# An antibody Fv against an FeS cluster biogenesis protein

The surface this antibody covers is a patch of strands and loops, with exposed valine, methionine and histidine side chains and charged residues nearby. It belongs to an FeS cluster biogenesis domain-containing protein from Lactobacillales. The structures and binding outcomes here are all predictions, with no experiments behind them.

Target sequence: MKLFFSNKAINKLQSLSQLEHICLNDTQYLHISNEQEVDLVLRTNETDFSAYDEVLETHIGQVHVRKSALKFLGHDNRIDFDDFRQVFVLIVDGHVMNDNIYLQKAS

Starting antibody: VH: QVQLVQSGAEVKKPGASVKVSCKASGYTFTDFFIQWVRQAPGQGLEWMGRIYPRGGYTKYAPRLQDRVTMTRDTSTSTVYMELSSLRSEDTAVYYCARLSQSPDVPEGVWGQGTTVTVSS VL: DVVMTQSPLSLPVTLGQPASISCKSSQSLLKSDDDYYVNWFQQRPGQSPRRLIYKASNRASGVPDRFSGSGSGTDFTLKISRVEAEDVGVYYCMQGSSLPTTFGQGTRLEIK

Predicted complex (target, then binder):
């Protein structure tokens, strides 16, 4: 599987100081949603990678992936930024998988 | 060769449910979305929803969300679409399709269609 | 929901002449580094739809080079450089940039 970040996604993450130590995690593990279903979280500035199971090499560096987040990924995965709606999106195999990714900065 | 083969035509009464199957072959089933699209007689195409077979993750069209359920069986490479509380306006041909826009797989594949007729 | 509006809805064309079908979205579609997620489909009478164009401008496998797609922002176009008898059918655009996925209402191409 491949993971790619669009230039718009990179620029937005950089403007937020979130272009470092990038991880794919889930809402249940991070306790960031009251919804019952697990959803994808783009987590940045991570300080402890012990909770992550996989590493993907990308053109902007390593991205650590928790096993529960792998179920949202396919063959060709892209993280993009929708300038009109001001949200991050996950595109899998040319289709929008998630049109509003949870974004979290570790602190 | 990539194929999507659907179950046969159905005739239903209002208030019933229908479950249409779509069996995939010729590719890695878990790597690609399957879309469901329907077409009422003489009408255009209406997106119903999609399923990602790896995790069974689904998104539905908002106006069908309360009545549609999509599932998959990875052991048989088959997706299912179930529509409940059927009405006469649900009479349509129902298609499954793999419509990835990945440059690795540029072809789109549609099932042959399943006619569902809802009549009293 | 993003509304995709096609024009014309009915397109009579003389054999060998060009045809052009417009599709407008109700809002700007996501543009990634790769392009817009707009598809064009052809549905011949009695058949399942067939993909002609993906990502606004790329021909799908086995599609003749007389079919081409273009566009950006809100405006997308399918062109047929020389219409043949086998091109009779209904043409749909589809956007995949926003959920829910939406289709245009269709353009019926006929030979006059």
């Amino acid at each position: 599987m491949k993971l790619f970040f669009s230039n718009k996604a990179i620029n937005k993450l950089q403007s937020l100081s979130q272009l470092e130590h990038i991880c794919l995690n889930d809402t249940q593990y991070l306790h960031i949603s009251n919804e019952q279903e697990v959803d994808l979280v783009l987590r940045t500035n991570e300080t402890d990678f012990s909770a992550y199971d996989e590493v993907l090499e990308t053109h902007i560096g390593q991205v650590h992936v928790r096993k529960s987040a792998l179920k949202f990924l396919g063959h060709d995965n892209r993280i993009d930024f929708d300038d009109f709606r001001q949200v991050f999106v996950l595109i899998v195999d040319g289709h929008v998988m998630n049109d509003n990714i949870y974004l979290q900065k570790a602190s | 060769q990539v194929q999507l083969v659907q179950s046969g035509a159905e005739v239903k009464k209002p208030g019933a449910s229908v479950k249409v199957s779509c069996k995939a072959s010729g590719y890695t089933f878990t790597d690609f979305f399957i879309q469901w699209v329907r077409q009422a007689p003489g009408q255009g195409l209406e997106w119903m929803g999609r399923i990602y077979p790896r995790g069974g993750y689904t998104k539905y069209a908002p106006r069908l969300q309360d009545r549609v359920t999509m599932t998959r069986d990875t052991s048989t490479s088959t997706v299912y679409m179930e529509l409940s509380s059927l009405r006469s306006e649900d009479t349509a041909v129902y298609y499954c399709a793999r419509l990835s826009q990945s440059p690795d797989v540029p072809e789109g594949v549609w099932g042959q269609g399943t006619t569902v007729t809802v009549s009293s | 929901d993003v509304v995709m509006t096609q024009s014309p809805l009915s397109l009579p064309v003389t054999l060998g002449q060009p045809a052009s079908i417009s599709c407008k979205s109700s809002q700007s579609l996501l543009k990634s580094d790769d392009d817009y997620y707009v598809n064009w489909f052809q549905q011949r009478p009695g058949q399942s739809p067939r993909r002609l164009i993906y990502k606004a401008s790329n021909r799908a496998s086995g599609v003749p080079d007389r079919f081409s797609g273009s566009g950006s922002g809100t405006d997308f176009t399918l062109k047929i450089s020389r219409v043949e008898a086998e091109d009779v059918g209904v043409y749909y655009c589809m956007q995949g940039s926003s959920l829910p996925t939406t289709f245009g209402q269709g353009t019926r191409l006929e030979i006059k």

Numbering runs sequentially along each chain. Antibody residues are marked heavy or light, and all others belong to the target. Each trial is compared with the parent sequence, the best design so far.

## The CDR-L1 edge and the heavy-chain loops

Q: If light D to N at position 34 is made, would you expect a stronger or weaker binder?

A: Weaker, by prediction, so the mutation is dropped. The CDR-L1 aspartate has no steady target contact, and the asparagine cannot be placed reliably. Losing a negative charge may matter, but the contacts do not explain the result.

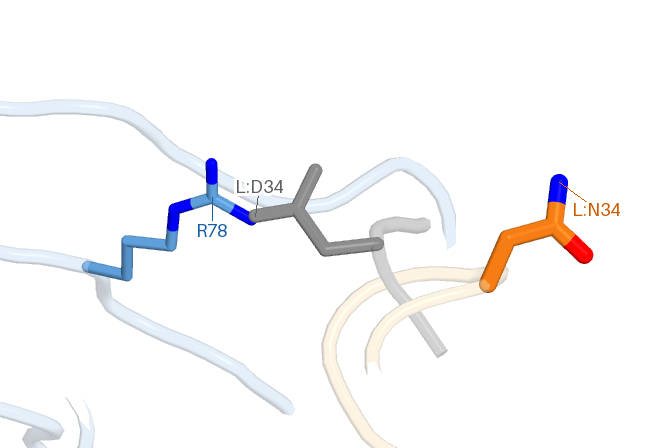
Light D to N at position 34 with target R78; the old side chain is gray, the new one orange and target residues blue. Dashes in these pictures mark polar contacts in a single prediction; the description keeps to bonds found in a majority of the models.

Q: Is heavy F to I at position 33, with heavy R to I at position 50, harmful or helpful to the complex?

A: Helpful, with a large predicted gain, and both enter the parent sequence. In CDR-H1, heavy F33 lies against target V92, H95 and M97; isoleucine keeps the last two and adds a backbone hydrogen bond to D93. In CDR-H2, heavy position 50 trades a hydrogen bond to the V96 backbone for packing against M97, while light G96 gains a backbone bond to V96. Compact hydrophobic side chains plausibly suit this patch, but neither mutation can be credited alone.

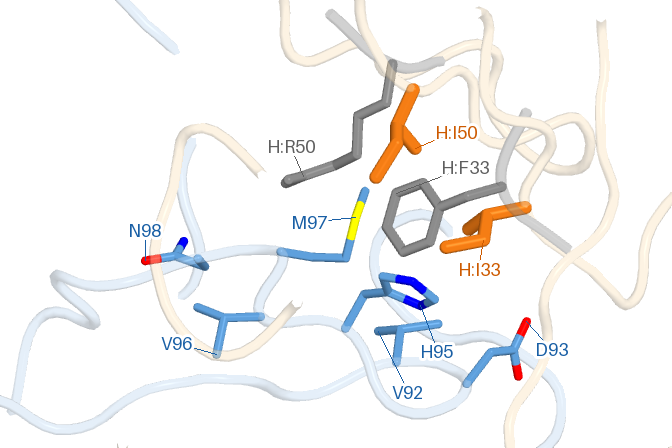
Heavy F to I at position 33 and R to I at position 50, with target V92, D93, H95, V96 and M97.

Q: True or false: heavy D to W at position 104 strengthens binding.

A: False; predicted binding gets weaker, and the parent sequence stands. The CDR-H3 aspartate only grazes target K2 and H75, whereas tryptophan rests against K2. An acid probably complements that lysine better than a large neutral ring does.

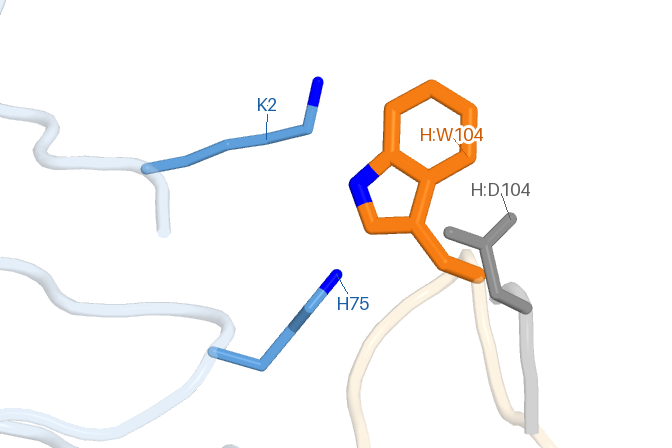
Heavy D to W at position 104, with target K2 and H75.

## CDR-H2 and the contact with target D80

Q: What is your verdict on heavy K to F at position 59 with light S to T at position 32: a help, a hindrance, or neither?

A: A hindrance to modelled binding, so neither is kept. Heavy K59 in CDR-H2 touches target M97, while phenylalanine finds no stable partner. Light S32 in CDR-L1 hydrogen-bonds to D80, while threonine merely sits against D80 and I91. Either loss could be responsible.

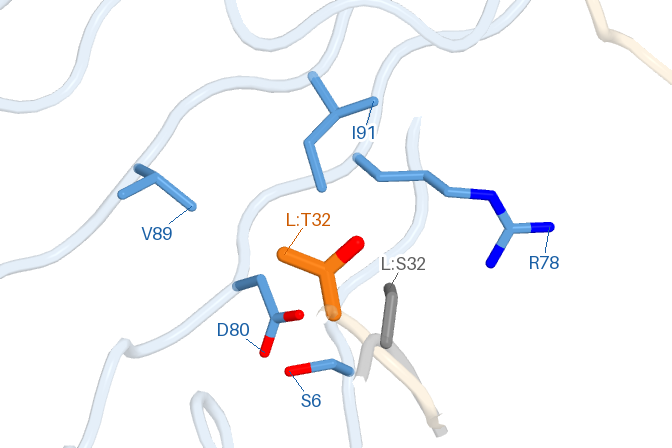
Light S to T at position 32, with target D80 and I91.

Q: With heavy Y to L at position 52, would you call the binder stronger or weaker?

A: Stronger, as computed, and the leucine is carried forward. The CDR-H2 tyrosine contacts target K71 through G74 and V92, hydrogen-bonding to the L73 and G74 backbone. Leucine touches only F72 and L73, but heavy Y57 gains hydrogen bonds to N98 and the M97 backbone. A smaller nonpolar residue may let the loop settle more favorably.

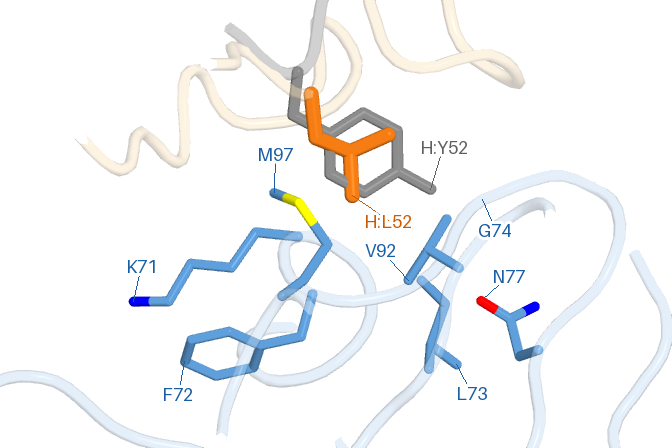
Heavy Y to L at position 52, with target K71, F72, L73, G74 and V92.

Q: Does heavy S to M at position 100, with light S to K at position 32, harm or help the complex?

A: It harms predicted binding greatly, and both are discarded. In CDR-H3, methionine extends the serine's contact with target D93 to H75 and D76. The light-chain lysine exchanges the D80 hydrogen bond for a salt bridge to D82 and contact with I91. Elsewhere, heavy I33 loses M97 and heavy Y57 loses N98. The longer side chains may displace their neighbors, though their effects cannot be separated.

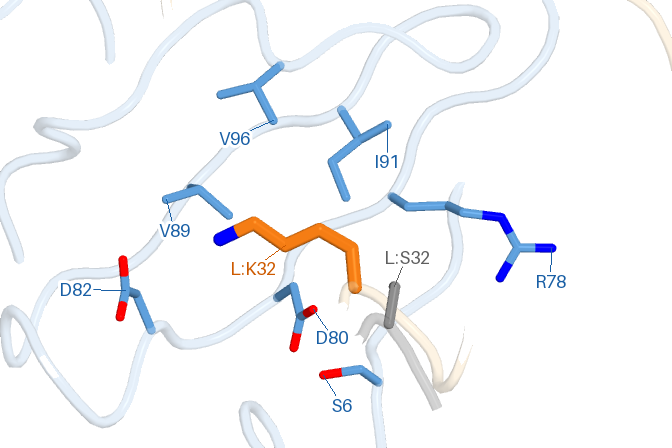
Light S to K at position 32, with target D80, D82 and I91.

## Around target H95 and L70

Q: True or false: heavy Q to H at position 35 strengthens binding.

A: False; computed binding is essentially unchanged, and glutamine stays. Its hydrogen bond from CDR-H1 to target H95 gives way to histidine packing on the same residue, while heavy I33 loses touch with H95. The ring contact may roughly offset the losses.

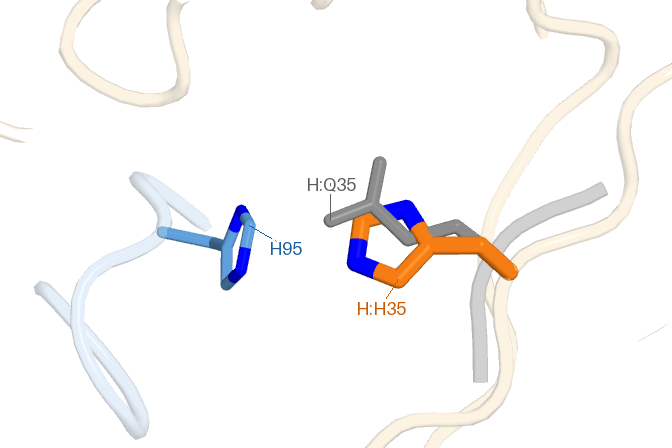
Heavy Q to H at position 35, with target H95.

Q: How would you judge heavy R to Y at position 54 with heavy Q to A at position 101: help, hindrance, or neither?

A: Neither, really, in the prediction, so the parent sequence remains. In CDR-H2, tyrosine retains the arginine's contact with target L70 but loses K71 and the hydrogen bond to the L73 backbone. In CDR-H3, alanine loses a bond to the G94 backbone but preserves the backbone pairing with D93, which needs no side chain.

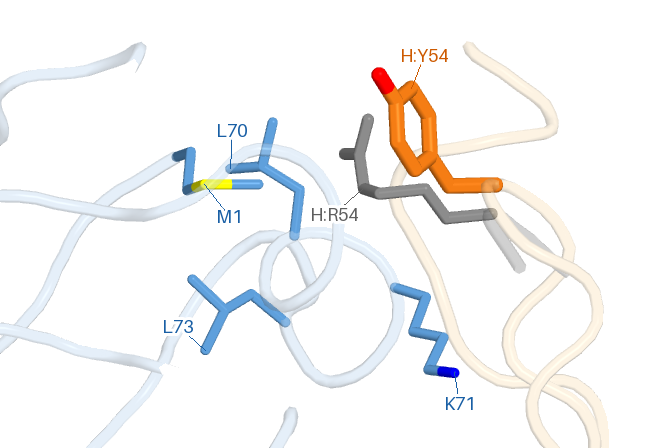
Heavy R to Y at position 54, with target L70, K71 and L73.

Q: If light G to L at position 96 is made, is the result a stronger or weaker binder?

A: Weaker in the model, so it is not adopted. This CDR-L3 residue keeps its backbone bond to target V96 and adds packing against H95. However, heavy Y57 and heavy Q101 lose their bonds to the M97 and G94 backbone, respectively, suggesting that leucine crowds the site.

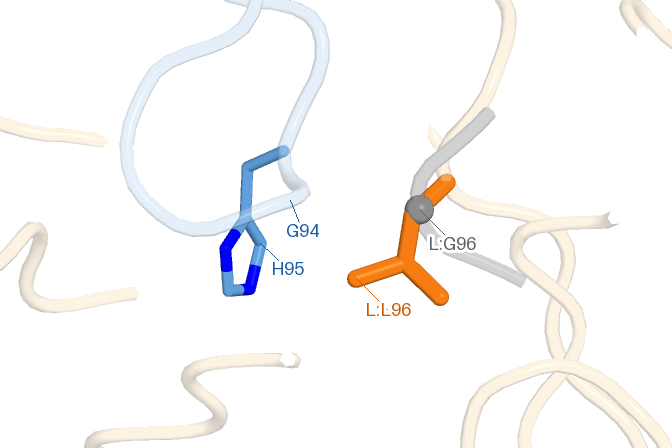
Light G to L at position 96, with target G94 and H95.

Q: Is heavy R to K at position 54 harmful or helpful to the complex?

A: Neither; it is predicted to be roughly neutral, and arginine is retained. Lysine gives up target L70, K71 and the L73 backbone bond, and only brushes M1. Those arginine contacts apparently contribute little.

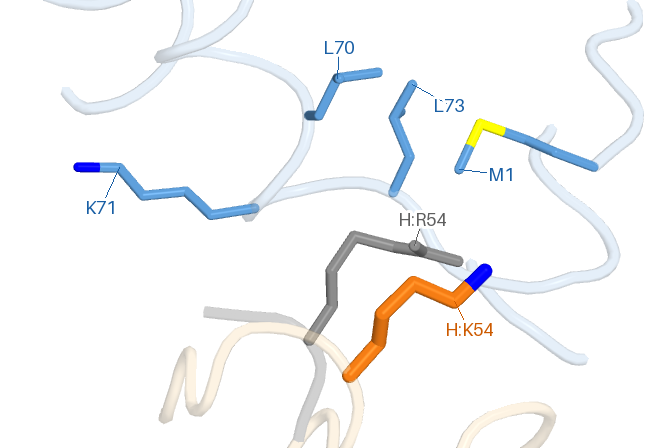
Heavy R to K at position 54, with target M1, L70, K71 and L73.

Q: True or false: heavy I to R at position 50, with light G to S at position 96, strengthens binding.

A: True, predicted binding improves, and both join the parent sequence. The restored arginine keeps the isoleucine's contact with target M97, adding H95 and a hydrogen bond to the V96 backbone. Serine preserves the glycine's backbone bond to V96 and also touches and hydrogen-bonds to H95. Polar partners seem to suit this strand, though neither mutation is tested alone.

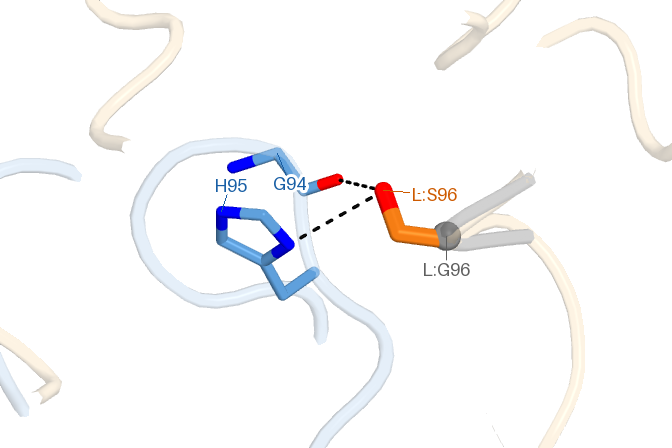
Light G to S at position 96, with target G94 and H95.

## The flanks of the central target strand

Q: Your verdict on heavy F to Y at position 32: a help, a hindrance, or neither?

A: Neither for expected binding, so phenylalanine stays. It lies in CDR-H1 against target H75 and D93, whereas tyrosine contacts only H75. The added hydroxyl finds no hydrogen-bond partner on the target.

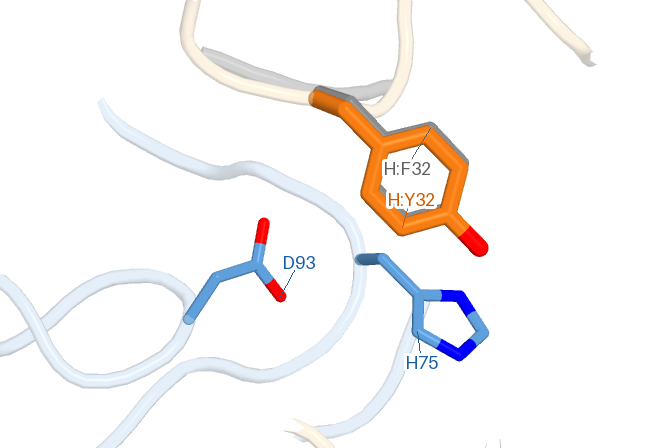
Heavy F to Y at position 32, with target H75 and D93.

Q: Would heavy L to Q at position 52, with heavy Y to K at position 57, give a stronger or weaker binder?

A: Weaker, by prediction, and the pair is set aside. Glutamine replaces the leucine's packing across target F72, L73 and G74 with a bond to the L73 backbone and contact with M97. Lysine, also in CDR-H2, keeps F72 but loses the tyrosine's packing against M97 and its bonds to N98 and the M97 backbone. Two flexible polar residues probably cover this hydrophobic surface poorly.

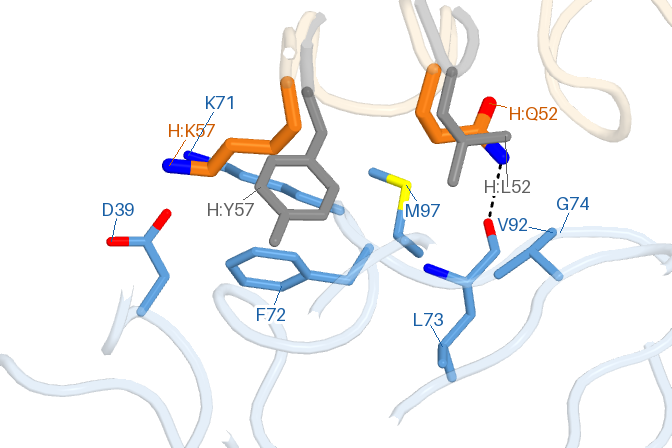
Heavy L to Q at position 52 and Y to K at position 57, with target F72, L73, G74 and M97.

Q: Is heavy T to P at position 58, with light S to F at position 32, harmful or helpful?

A: Neither; the computed effect is roughly neutral, and the parent sequence is unchanged. Heavy position 58 in CDR-H2 makes no lasting target contact either way. The light-chain phenylalanine loses the D80 hydrogen bond but spreads over F4, F5, S6, R78, D80 and I91. That packing may compensate, so bulk alone seems no obstacle here.

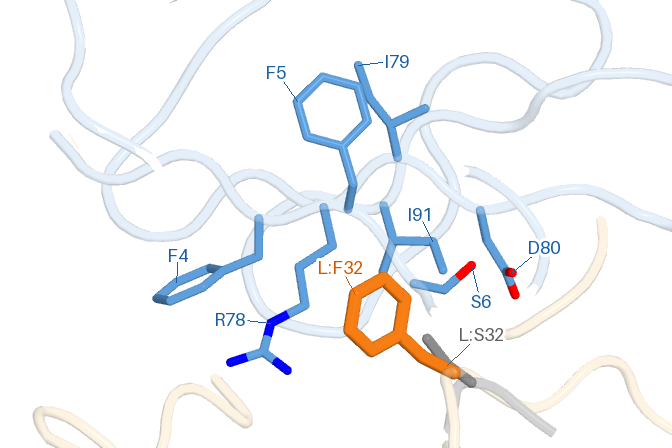
Light S to F at position 32, with target F4, F5, S6, R78, D80 and I91.

Q: True or false: heavy R to K at position 54, with light L to R at position 99, strengthens binding.

A: False; modelled binding stays about the same, and neither is kept. The lysine only skims target M1, L70 and L73, which heavy R54 engages. In CDR-L3, arginine maintains the leucine's V96 contact and adds a salt bridge to target D99, while heavy R50 loses H95. Gains and losses may cancel.

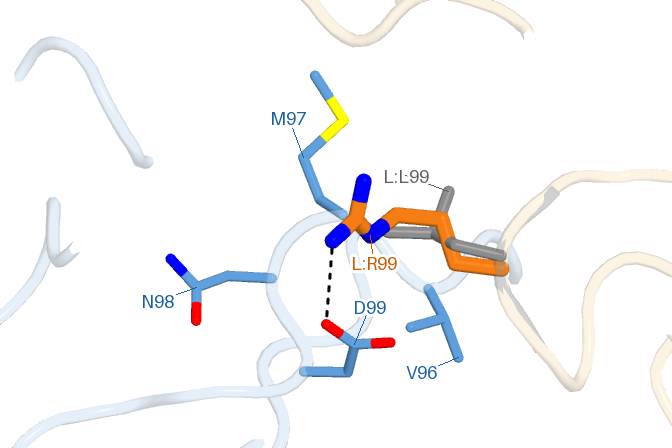
Light L to R at position 99, with target V96 and D99.

## The whole interface

The best design overall is: VH: QVQLVQSGAEVKKPGASVKVSCKASGYTFTDFIIQWVRQAPGQGLEWMGRILPRGGYTKYAPRLQDRVTMTRDTSTSTVYMELSSLRSEDTAVYYCARLSQSPDVPEGVWGQGTTVTVSS VL: DVVMTQSPLSLPVTLGQPASISCKSSQSLLKSDDDYYVNWFQQRPGQSPRRLIYKASNRASGVPDRFSGSGSGTDFTLKISRVEAEDVGVYYCMQSSSLPTTFGQGTRLEIK

It differs from the start by heavy F to I at position 33, heavy Y to L at position 52 and light G to S at position 96. It is predicted to bind far better than the start, and its interface is modelled with confidence.

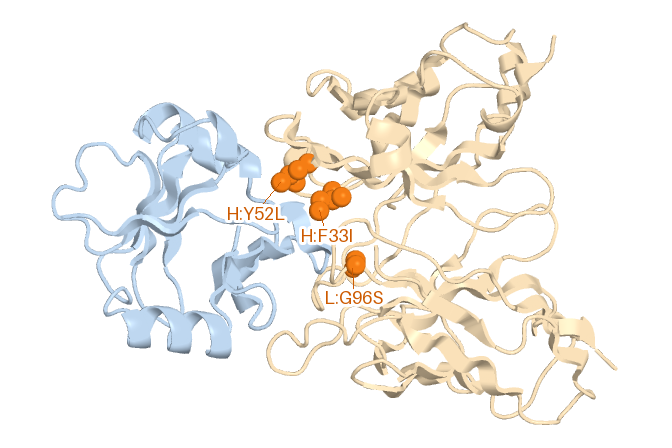
The final complex, with the target pale blue, the binder pale orange and side chains that differ from the start as orange spheres.

## What this target wants from a binder

The predictions favor a mixed grip on target D93 through N98. Heavy I33 supplies compact hydrophobic packing, heavy Q35 and a small polar light S96 hydrogen-bond to H95, and heavy R50 and light S96 hold the V96 backbone. Alongside, target F72, L73 and M97 suit an aliphatic heavy L52 and an aromatic heavy Y57. Support for heavy positions 33, 50 and 57 and for light S96 comes from paired mutations.

At the edges, the predictions favor keeping the acids at heavy 104 and light 34, while heavy 54 tolerates lysine or tyrosine. They disfavor a bulky leucine at light 96 and flexible polar residues at heavy 52 and 57 together. Two other pairs to avoid are heavy F59 with light T32 and, especially, heavy M100 with light K32, whose new contacts come with much weaker predicted binding.